# An antibody Fv against the TfoX N-terminal domain-containing protein from Actinomycetes

Target sequence: MTAPDSDARALLASRIRALLTTQPNVRERTMFGGVSFMVDERMAVAAGRDGDLLVRTNPDDYQAHLERGAVQAEMGNNRPMGRGWLKVPAAALASESELGFWLEIGLQSGSLRD

Starting antibody, heavy chain (HC) and light chain (LC), each numbered sequentially from its first residue: VH: EVKLEESGGGLVQPGGSMKLSCAASGFFFELVGIDWVRQSPEKGLEWVAEIEITEVSGAIHYAESVKGRFTVSRDDSKSSVYLQMNSLRAEDTGIYYCSGALRAYWGQGTLVTVSA VL: QVVLTQSPGIMSASPGEKVTITCSASSSVGRMYWFQQKPGTSPKLWIYSTSKLASGVPARFRGSGSGTSYSLTISRMEAEDAATYYCQQLSSDFKTFGGGTKLEIK

Computed backbone of the complex, before any changes:
């Protein structure tokens, strides 16, 4: 399934793919609004159309991640997605180390193996 | 297959200059940042510099020990990163690696010897 | 700049022994990375994000820690585990490595 990609979404998805090549349990899926990366059939992260990253998080860590620079994730009609989800603005992802950090959070939170 | 290969090392006198190259093969070069890391018996592994992907920022950062003397650059059309090293000192001696994708990939290293 | 101090610098272990290598940071860091290096080869990413094993790393390895104190543990030493192990932090602009721990087989 293909949906029209923005240049920002496609670039972010390609960067994620390149960084996760050593993760054998990660699968890529095209889903509504973006490209998702799955662990154990649970979405770990997704590339959004503006180059923002959607990240699954442990709700207990939600506030700490907001303080680090993530923001509340929203779905259509500006509805919050709850404390298990964060959005990381594209500007923060210019740093590869920051992208790596958020990918690790999503992978840890999506994994059924800890 | 993704490969990184360093070249350009050799013997140089203190105060001299040398340029190292890191050539990548594979699709991901323009999608990942590249780091230079050096290794010596005295200090072990030492991070030297990084350069981010051009399309996002092209940001460059240096270790304090080399700032002002070393310059990193990248040429995406040649899938290459360069390290221009000036005002070399004996303590710059070591094996220089390039590494990419958050250190998941490493080249074989190139030896730089700074000796009178 | 964050300084990483590894302990011990050198150690030996017999096959089957539990091995613990530590990495202490001069100020708090959020996560630790570990590399294995054998003579004549490049370093390999071994443990990332404190506790996650890189691809192909045997399950006998474990990473743990937080704040200023981190460790790499081998539950049962095997001969192929003899190598030098380096820790690295990425929490600051300076991506500091520890001084290394050389692990030898008895």

Every structure and every binding outcome reported here is computed; none comes from an experiment.

## Heavy-chain loops at Thr21 and Glu96

The first mutant carries HC Y105S in CDR-H3. In the template, meaning the best design so far and here the starting antibody, the Tyr105 side chain hydrogen-bonds to target Thr21. In the Y105S variant, recognition of the target is predicted to be much poorer than in the template, which stays unchanged. The model gives no reliable placement for Ser105, so its contacts cannot be read. Serine is far smaller than tyrosine and may not reach Thr21.

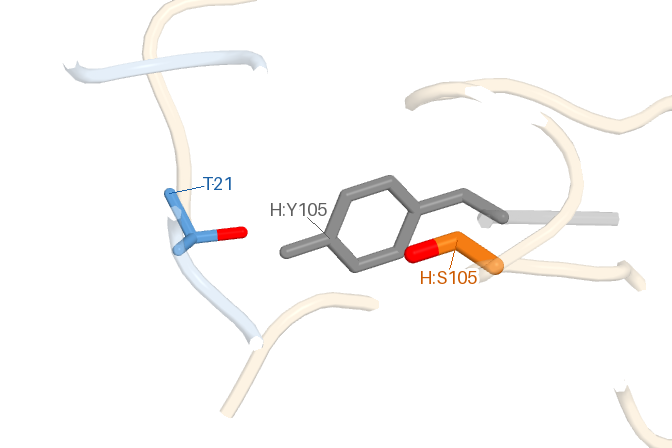
Close-up of HC Y105S, with the old side chain in gray, the new one in orange and target residue Thr21 in blue. These views use one predicted model apiece and draw its polar contacts as dashes; the text follows the consensus of the predictions, so the two can differ.

The next mutant carries HC E52D in CDR-H2. Glu52 uses its side chain to hydrogen-bond to the backbone of target Glu96, although the two acidic groups also lie close together. E52D, compared with the template, produces much looser predicted binding, and the template is kept. Asp52 has no dependable modelled position. Aspartate keeps the charge but is shorter, so the likely problem is reach.

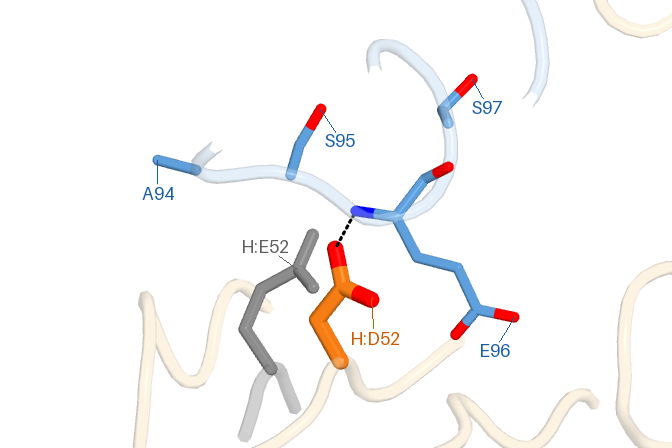
Close-up of HC E52D with target residues Ala94, Ser95, Glu96 and Ser97.

## The Glu104 patch and the first contact helix

LC S49V alters CDR-L2, where Ser49 hydrogen-bonds to target Glu104 and also packs against it. The mutation is predicted to render the binder neither more nor less potent, to within a small margin, and it is not carried forward. Val49 loses the hydrogen bond but rests against both Glu104 and Gln108. The added hydrophobic contact may roughly offset the lost polar one.

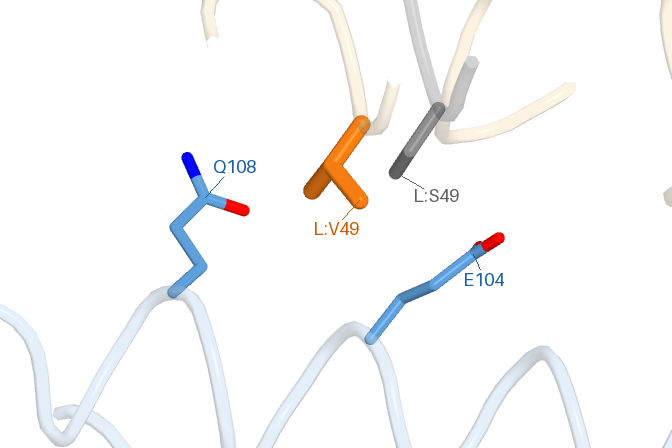
Close-up of LC S49V with target residues Glu104 and Gln108.

HC L31A shortens a CDR-H1 side chain that packs against target Ser14, Arg15 and Ala18. Compared with the template, L31A is predicted to leave affinity about the same, and the template stands. Ala31 still touches Ser14 and Arg15 but no longer Ala18. On the light chain, Lys52 now packs on Gln108, while Tyr48 loses its packing on Glu104. Leucine's extra bulk seems to contribute little in this template.

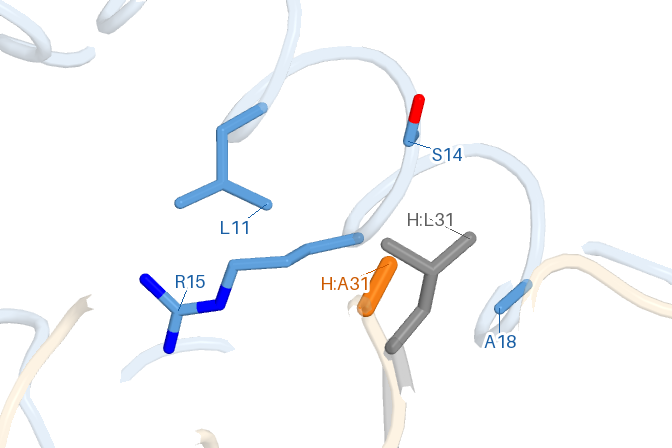
Close-up of HC L31A with target residues Leu11, Ser14, Arg15 and Ala18.

## CDR-H3 at Leu19 and Glu96

HC A101W places a large aromatic ring where Ala101 only grazes target Leu19 and Glu96. The A101W change is predicted to hurt binding badly, and the template is retained. No trustworthy position emerges for Trp101. The simplest inference is that there is too little room for so large a side chain.

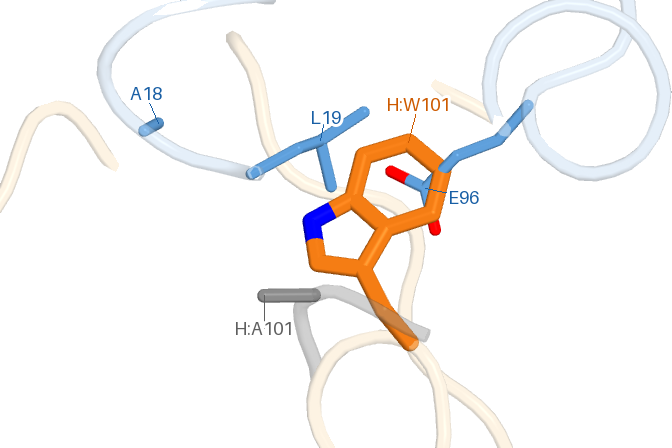
Close-up of HC A101W, laid onto the earlier design's pose, with target residues Ala18, Leu19 and Glu96.

At the neighboring position, the mutation is HC L102F. Leu102 packs on target Leu19 and Glu96, and its backbone hydrogen-bonds to Glu96. In the L102F variant, recognition of the target is predicted to be much poorer than in the template, which again remains in place. The position of Phe102 is too uncertain to assign contacts. Both residues are hydrophobic, so the larger aromatic ring is the likelier obstacle.

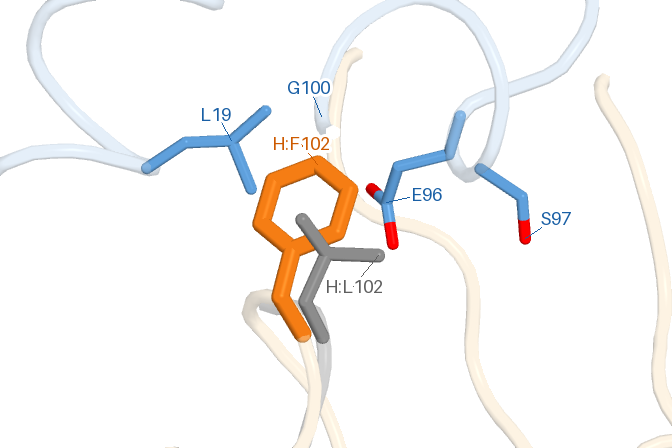
Close-up of HC L102F, laid onto the earlier design's pose, with target residues Leu19, Glu96, Ser97 and Gly100.

## CDR-L1 near Arg68

LC G30D introduces an acidic side chain at a glycine that makes no steady contact with the target. Compared with the template, G30D produces much tighter predicted binding and becomes part of the new template. Asp30 forms a salt bridge with target Arg68 and packs on Phe101. Pairing opposite charges is a plausible source of the gain, since glycine has no side chain to offer Arg68.

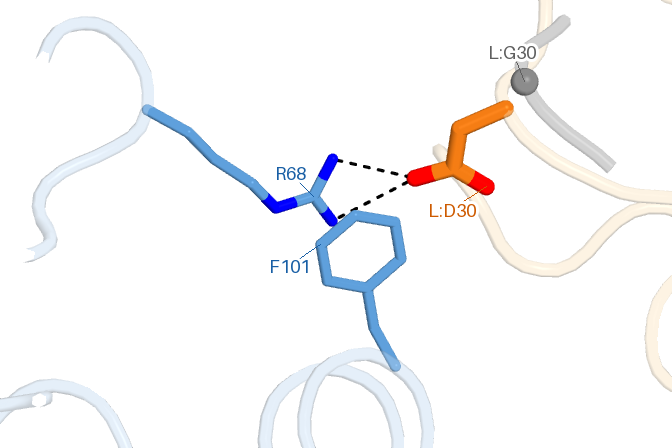
Close-up of LC G30D with target residues Arg68 and Phe101.

## Heavy-chain loops on the new template

HC E52D is now examined alongside LC Asp30. In this template, Glu52 packs on target Ser95 and Glu96, and its side chain hydrogen-bonds to the backbone of Glu96 despite the nearby like charge. The mutation is predicted to render the binder much less potent, and it is not adopted. The modelled pose shifts, leaving Asp52 with only the unfavorable proximity to Glu96. The shorter acid apparently keeps the repulsion without the hydrogen bond.

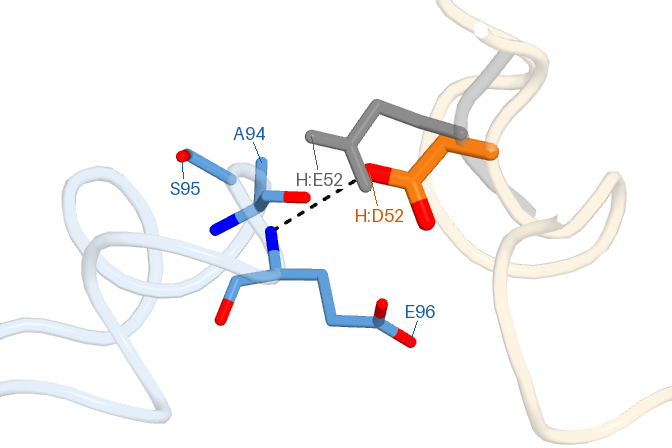
Close-up of HC E52D on the new template with target residues Ala94, Ser95 and Glu96.

HC L102Y replaces the leucine that packs on target Leu19 and Glu96. Compared with the template, L102Y is predicted to reduce affinity strongly, so Leu102 stays. Tyr102 cannot be placed with confidence. Like phenylalanine, tyrosine brings a bulky ring, and its hydroxyl group does not rescue the predicted binding.

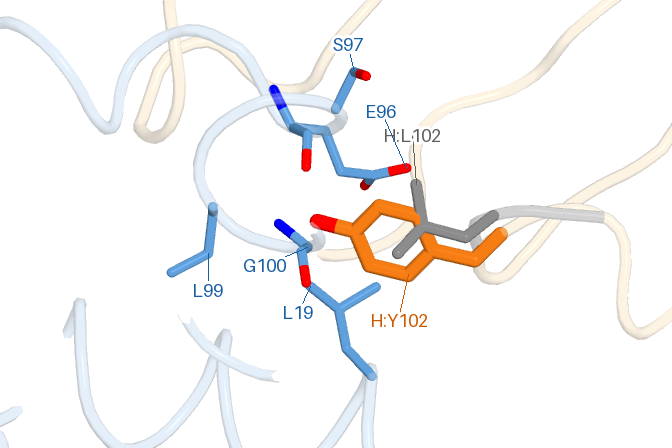
Close-up of HC L102Y, laid onto the earlier design's pose, with target residues Leu19, Glu96, Ser97, Leu99 and Gly100.

HC I53Y changes a CDR-H2 residue that packs on target Arg15. The I53Y change is predicted to hurt binding severely, and the template keeps Ile53. The model does not settle on a position for Tyr53. An aromatic ring can often pack well against arginine, but here its size may be the greater concern.

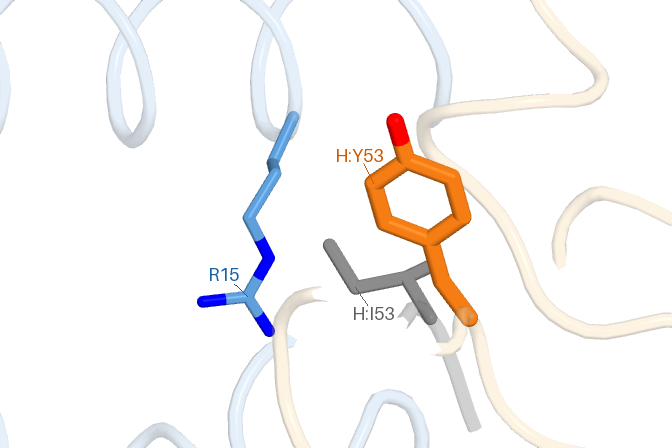
Close-up of HC I53Y with target residue Arg15.

HC G33Y adds a large side chain in CDR-H1, where the backbone of Gly33 hydrogen-bonds to target Glu96. In the G33Y variant, recognition of the target is predicted to be much poorer than in the template, which is unchanged. Tyr33 has no reliable modelled contacts. Its bulk may prevent the close approach that the backbone hydrogen bond needs.

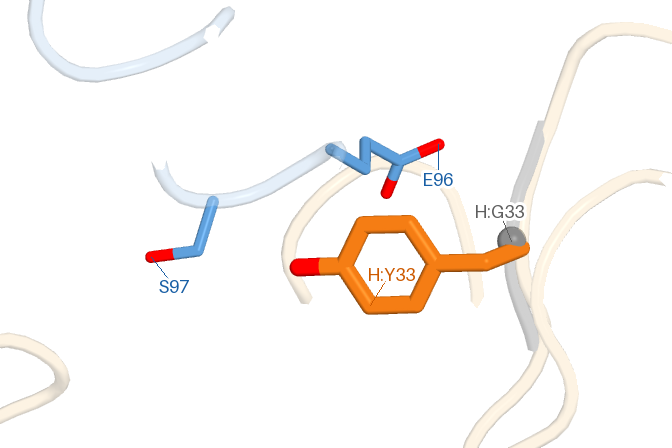
Close-up of HC G33Y, laid onto the earlier design's pose, with target residues Glu96 and Ser97.

HC L102K puts a positive charge at the CDR-H3 position that packs on target Leu19 and Glu96. Compared with the template, L102K produces much looser predicted binding, and Leu102 is kept. The placement of Lys102 is unresolved. Lysine could in principle attract Glu96, but it gives up leucine's compact hydrophobic shape, as phenylalanine and tyrosine do in their own ways.

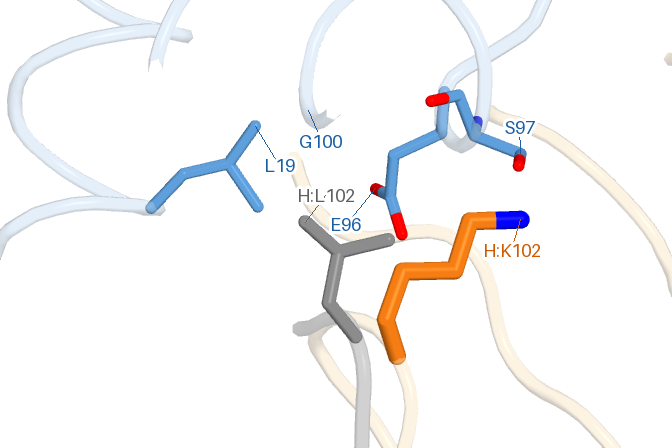
Close-up of HC L102K, laid onto the earlier design's pose, with target residues Leu19, Glu96, Ser97 and Gly100.

## CDR-H1 at Ser14 and Glu96

HC L31A is now tested with LC Asp30 present. Leu31 packs on target Ser14 and Ala18 in this template. The mutation is predicted to render the binder more potent, and it is carried forward. Ala31 packs on Ser14 and Arg15, HC Phe28 gains packing on Ser14, and LC Lys52 forms a salt bridge with Glu104. HC Glu52 loses both its packing on Glu96 and the nearby like charge, while HC Glu55 no longer packs on Leu11. The smaller side chain may let the interface settle differently, but the contacts do not establish why the outcome differs from that in the starting antibody.

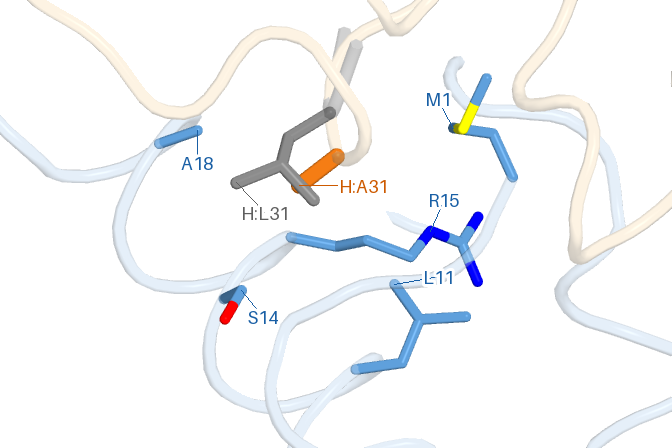
Close-up of HC L31A on the new template with target residues Met1, Leu11, Ser14, Arg15 and Ala18.

The following mutant combines HC F28A and HC G33A. Phe28 packs on target Ser14, while the backbone of Gly33 hydrogen-bonds to Glu96. Compared with the template, the pair is predicted to enhance affinity, and both mutations enter the new template. Ala28 has no steady contact; Ala33 keeps the backbone hydrogen bond and also packs on Glu96. That small added contact may help, but the two mutations are not tested separately, so neither can be credited.

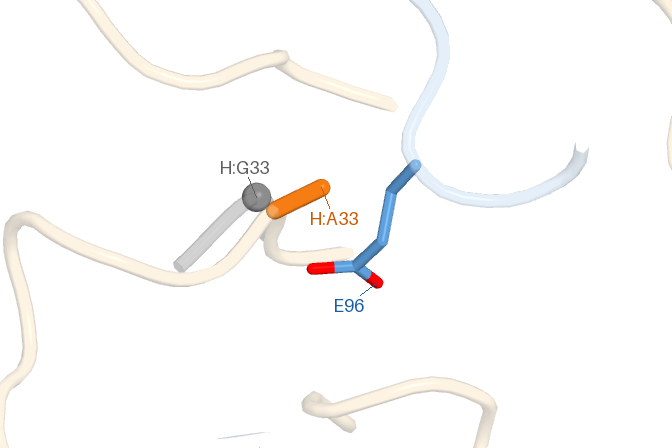
Close-up of HC G33A, from the F28A and G33A pair, with target residue Glu96.

## Light-chain framework at Gln23

LC Y48M alters a framework residue whose side chain hydrogen-bonds to target Gln23. The Y48M change is predicted to be roughly neutral for binding, and Tyr48 remains in the template. Met48 packs on Gln23 instead, LC Lys52 gains a hydrogen bond to Gln23, and HC Tyr105 gains one to Thr21. These contacts may together compensate for the lost tyrosine hydrogen bond.

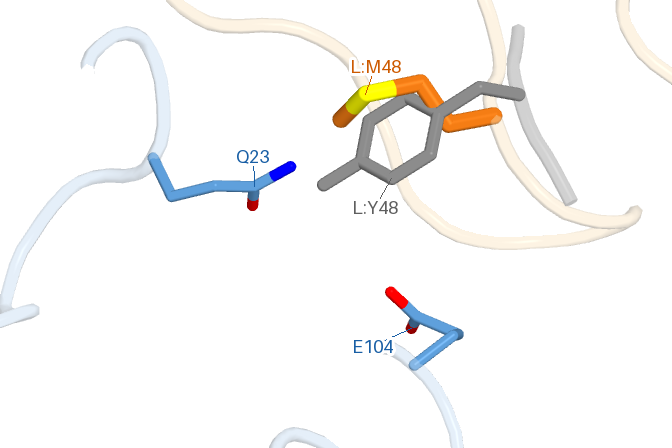
Close-up of LC Y48M with target residues Gln23 and Glu104.

## CDR-H2 and CDR-H1 around Glu96

A double mutant carries HC E52Y and HC S57G. Glu52 packs on target Ser95 and its side chain hydrogen-bonds to the backbone of Glu96; Ser57 has only marginal contact with Ala94. In this variant, recognition of the target is predicted to be poorer than in the template, which is retained. Tyr52 packs on Ala94 and Ser95 but lacks the hydrogen bond, and Gly57 touches nothing steadily. HC Ile53 gains packing on Leu11 and HC Leu102 on Ser97, while HC Val56 loses Arg15. The missing hydrogen bond may contribute, though the effects of the two mutations cannot be separated.

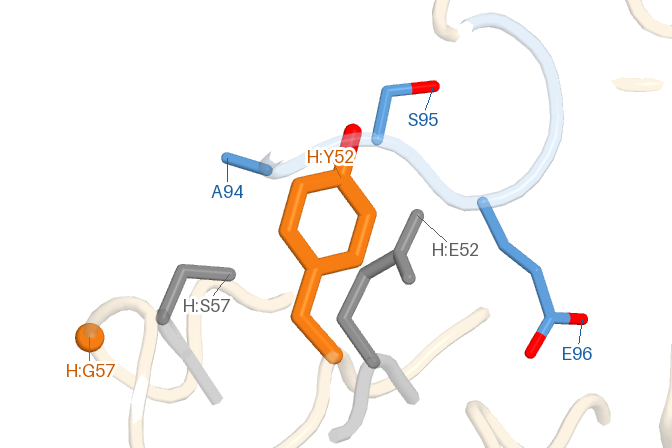
Close-up of HC E52Y and S57G with target residues Ala94, Ser95 and Glu96.

HC A33K extends the side chain at a position that packs on target Glu96 and hydrogen-bonds to it through the backbone. Compared with the template, A33K produces looser predicted binding and is not adopted. Lys33 retains both contacts, and HC Tyr105 gains a hydrogen bond to Thr21, so the listed contacts do not explain the loss. No salt bridge to Glu96 appears in the model, despite the opposite charges.

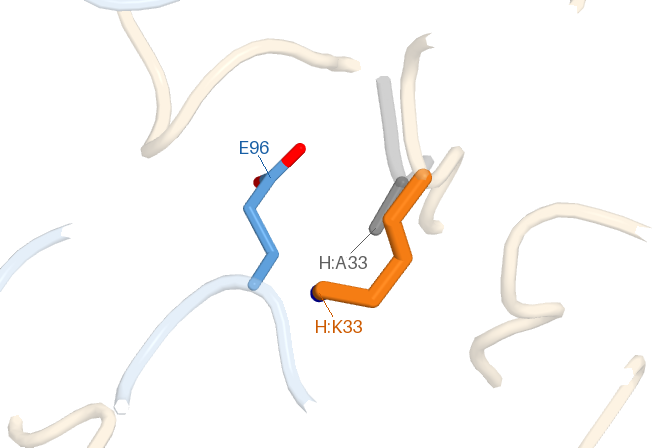
Close-up of HC A33K with target residue Glu96.

## The final interface and what this target wants

The best design overall is the template carrying LC G30D with HC L31A, F28A and G33A. It is predicted to bind much better than the starting antibody.

Final antibody sequence: VH: EVKLEESGGGLVQPGGSMKLSCAASGFAFEAVAIDWVRQSPEKGLEWVAEIEITEVSGAIHYAESVKGRFTVSRDDSKSSVYLQMNSLRAEDTGIYYCSGALRAYWGQGTLVTVSA VL: QVVLTQSPGIMSASPGEKVTITCSASSSVDRMYWFQQKPGTSPKLWIYSTSKLASGVPARFRGSGSGTSYSLTISRMEAEDAATYYCQQLSSDFKTFGGGTKLEIK

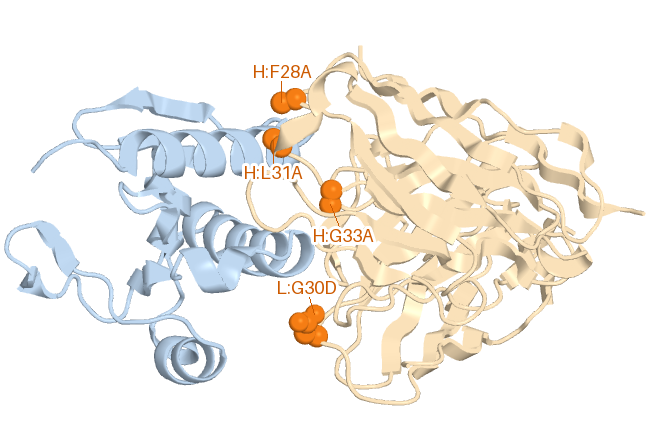
The whole final complex, with the target in pale blue, the binder in pale orange and the side chains that differ from the start as orange spheres.

The predictions favor a heavy chain that meets Glu96 closely. At HC 102, they favor leucine, a compact hydrophobic residue against Leu19 and Glu96; phenylalanine, tyrosine and lysine all fare much worse. At HC 52, they favor glutamate, long enough to hydrogen-bond to the Glu96 backbone. Aspartate fails badly in two templates, and tyrosine does worse when paired with S57G.

Small residues suit HC 33 and HC 101. Tyrosine at 33 and tryptophan at 101 are strongly disfavored, and lysine at 33 is also worse than alanine. The benefit of alanine over glycine at 33 remains uncertain because it arrives with F28A. At HC 31, alanine is neutral in the starting antibody but favorable once LC Asp30 is present. HC Ile53, packed on Arg15, should not become tyrosine, and HC Tyr105 should not become serine, even though its hydrogen bond to Thr21 is not a constant feature of the models.

On the light chain, the clearest opportunity is an acidic residue at position 30 to pair with Arg68. Positions 48 and 49 are more forgiving: methionine and valine, respectively, are about as good as the original residues. LC Lys52 pairs with Glu104 in the final model, and LC Arg31 contacts Ser97 and Phe101, but neither is tested by mutation. Overall, the predictions advise against bulky side chains close to Glu96 and against assuming that a positive charge there will be enough to improve binding.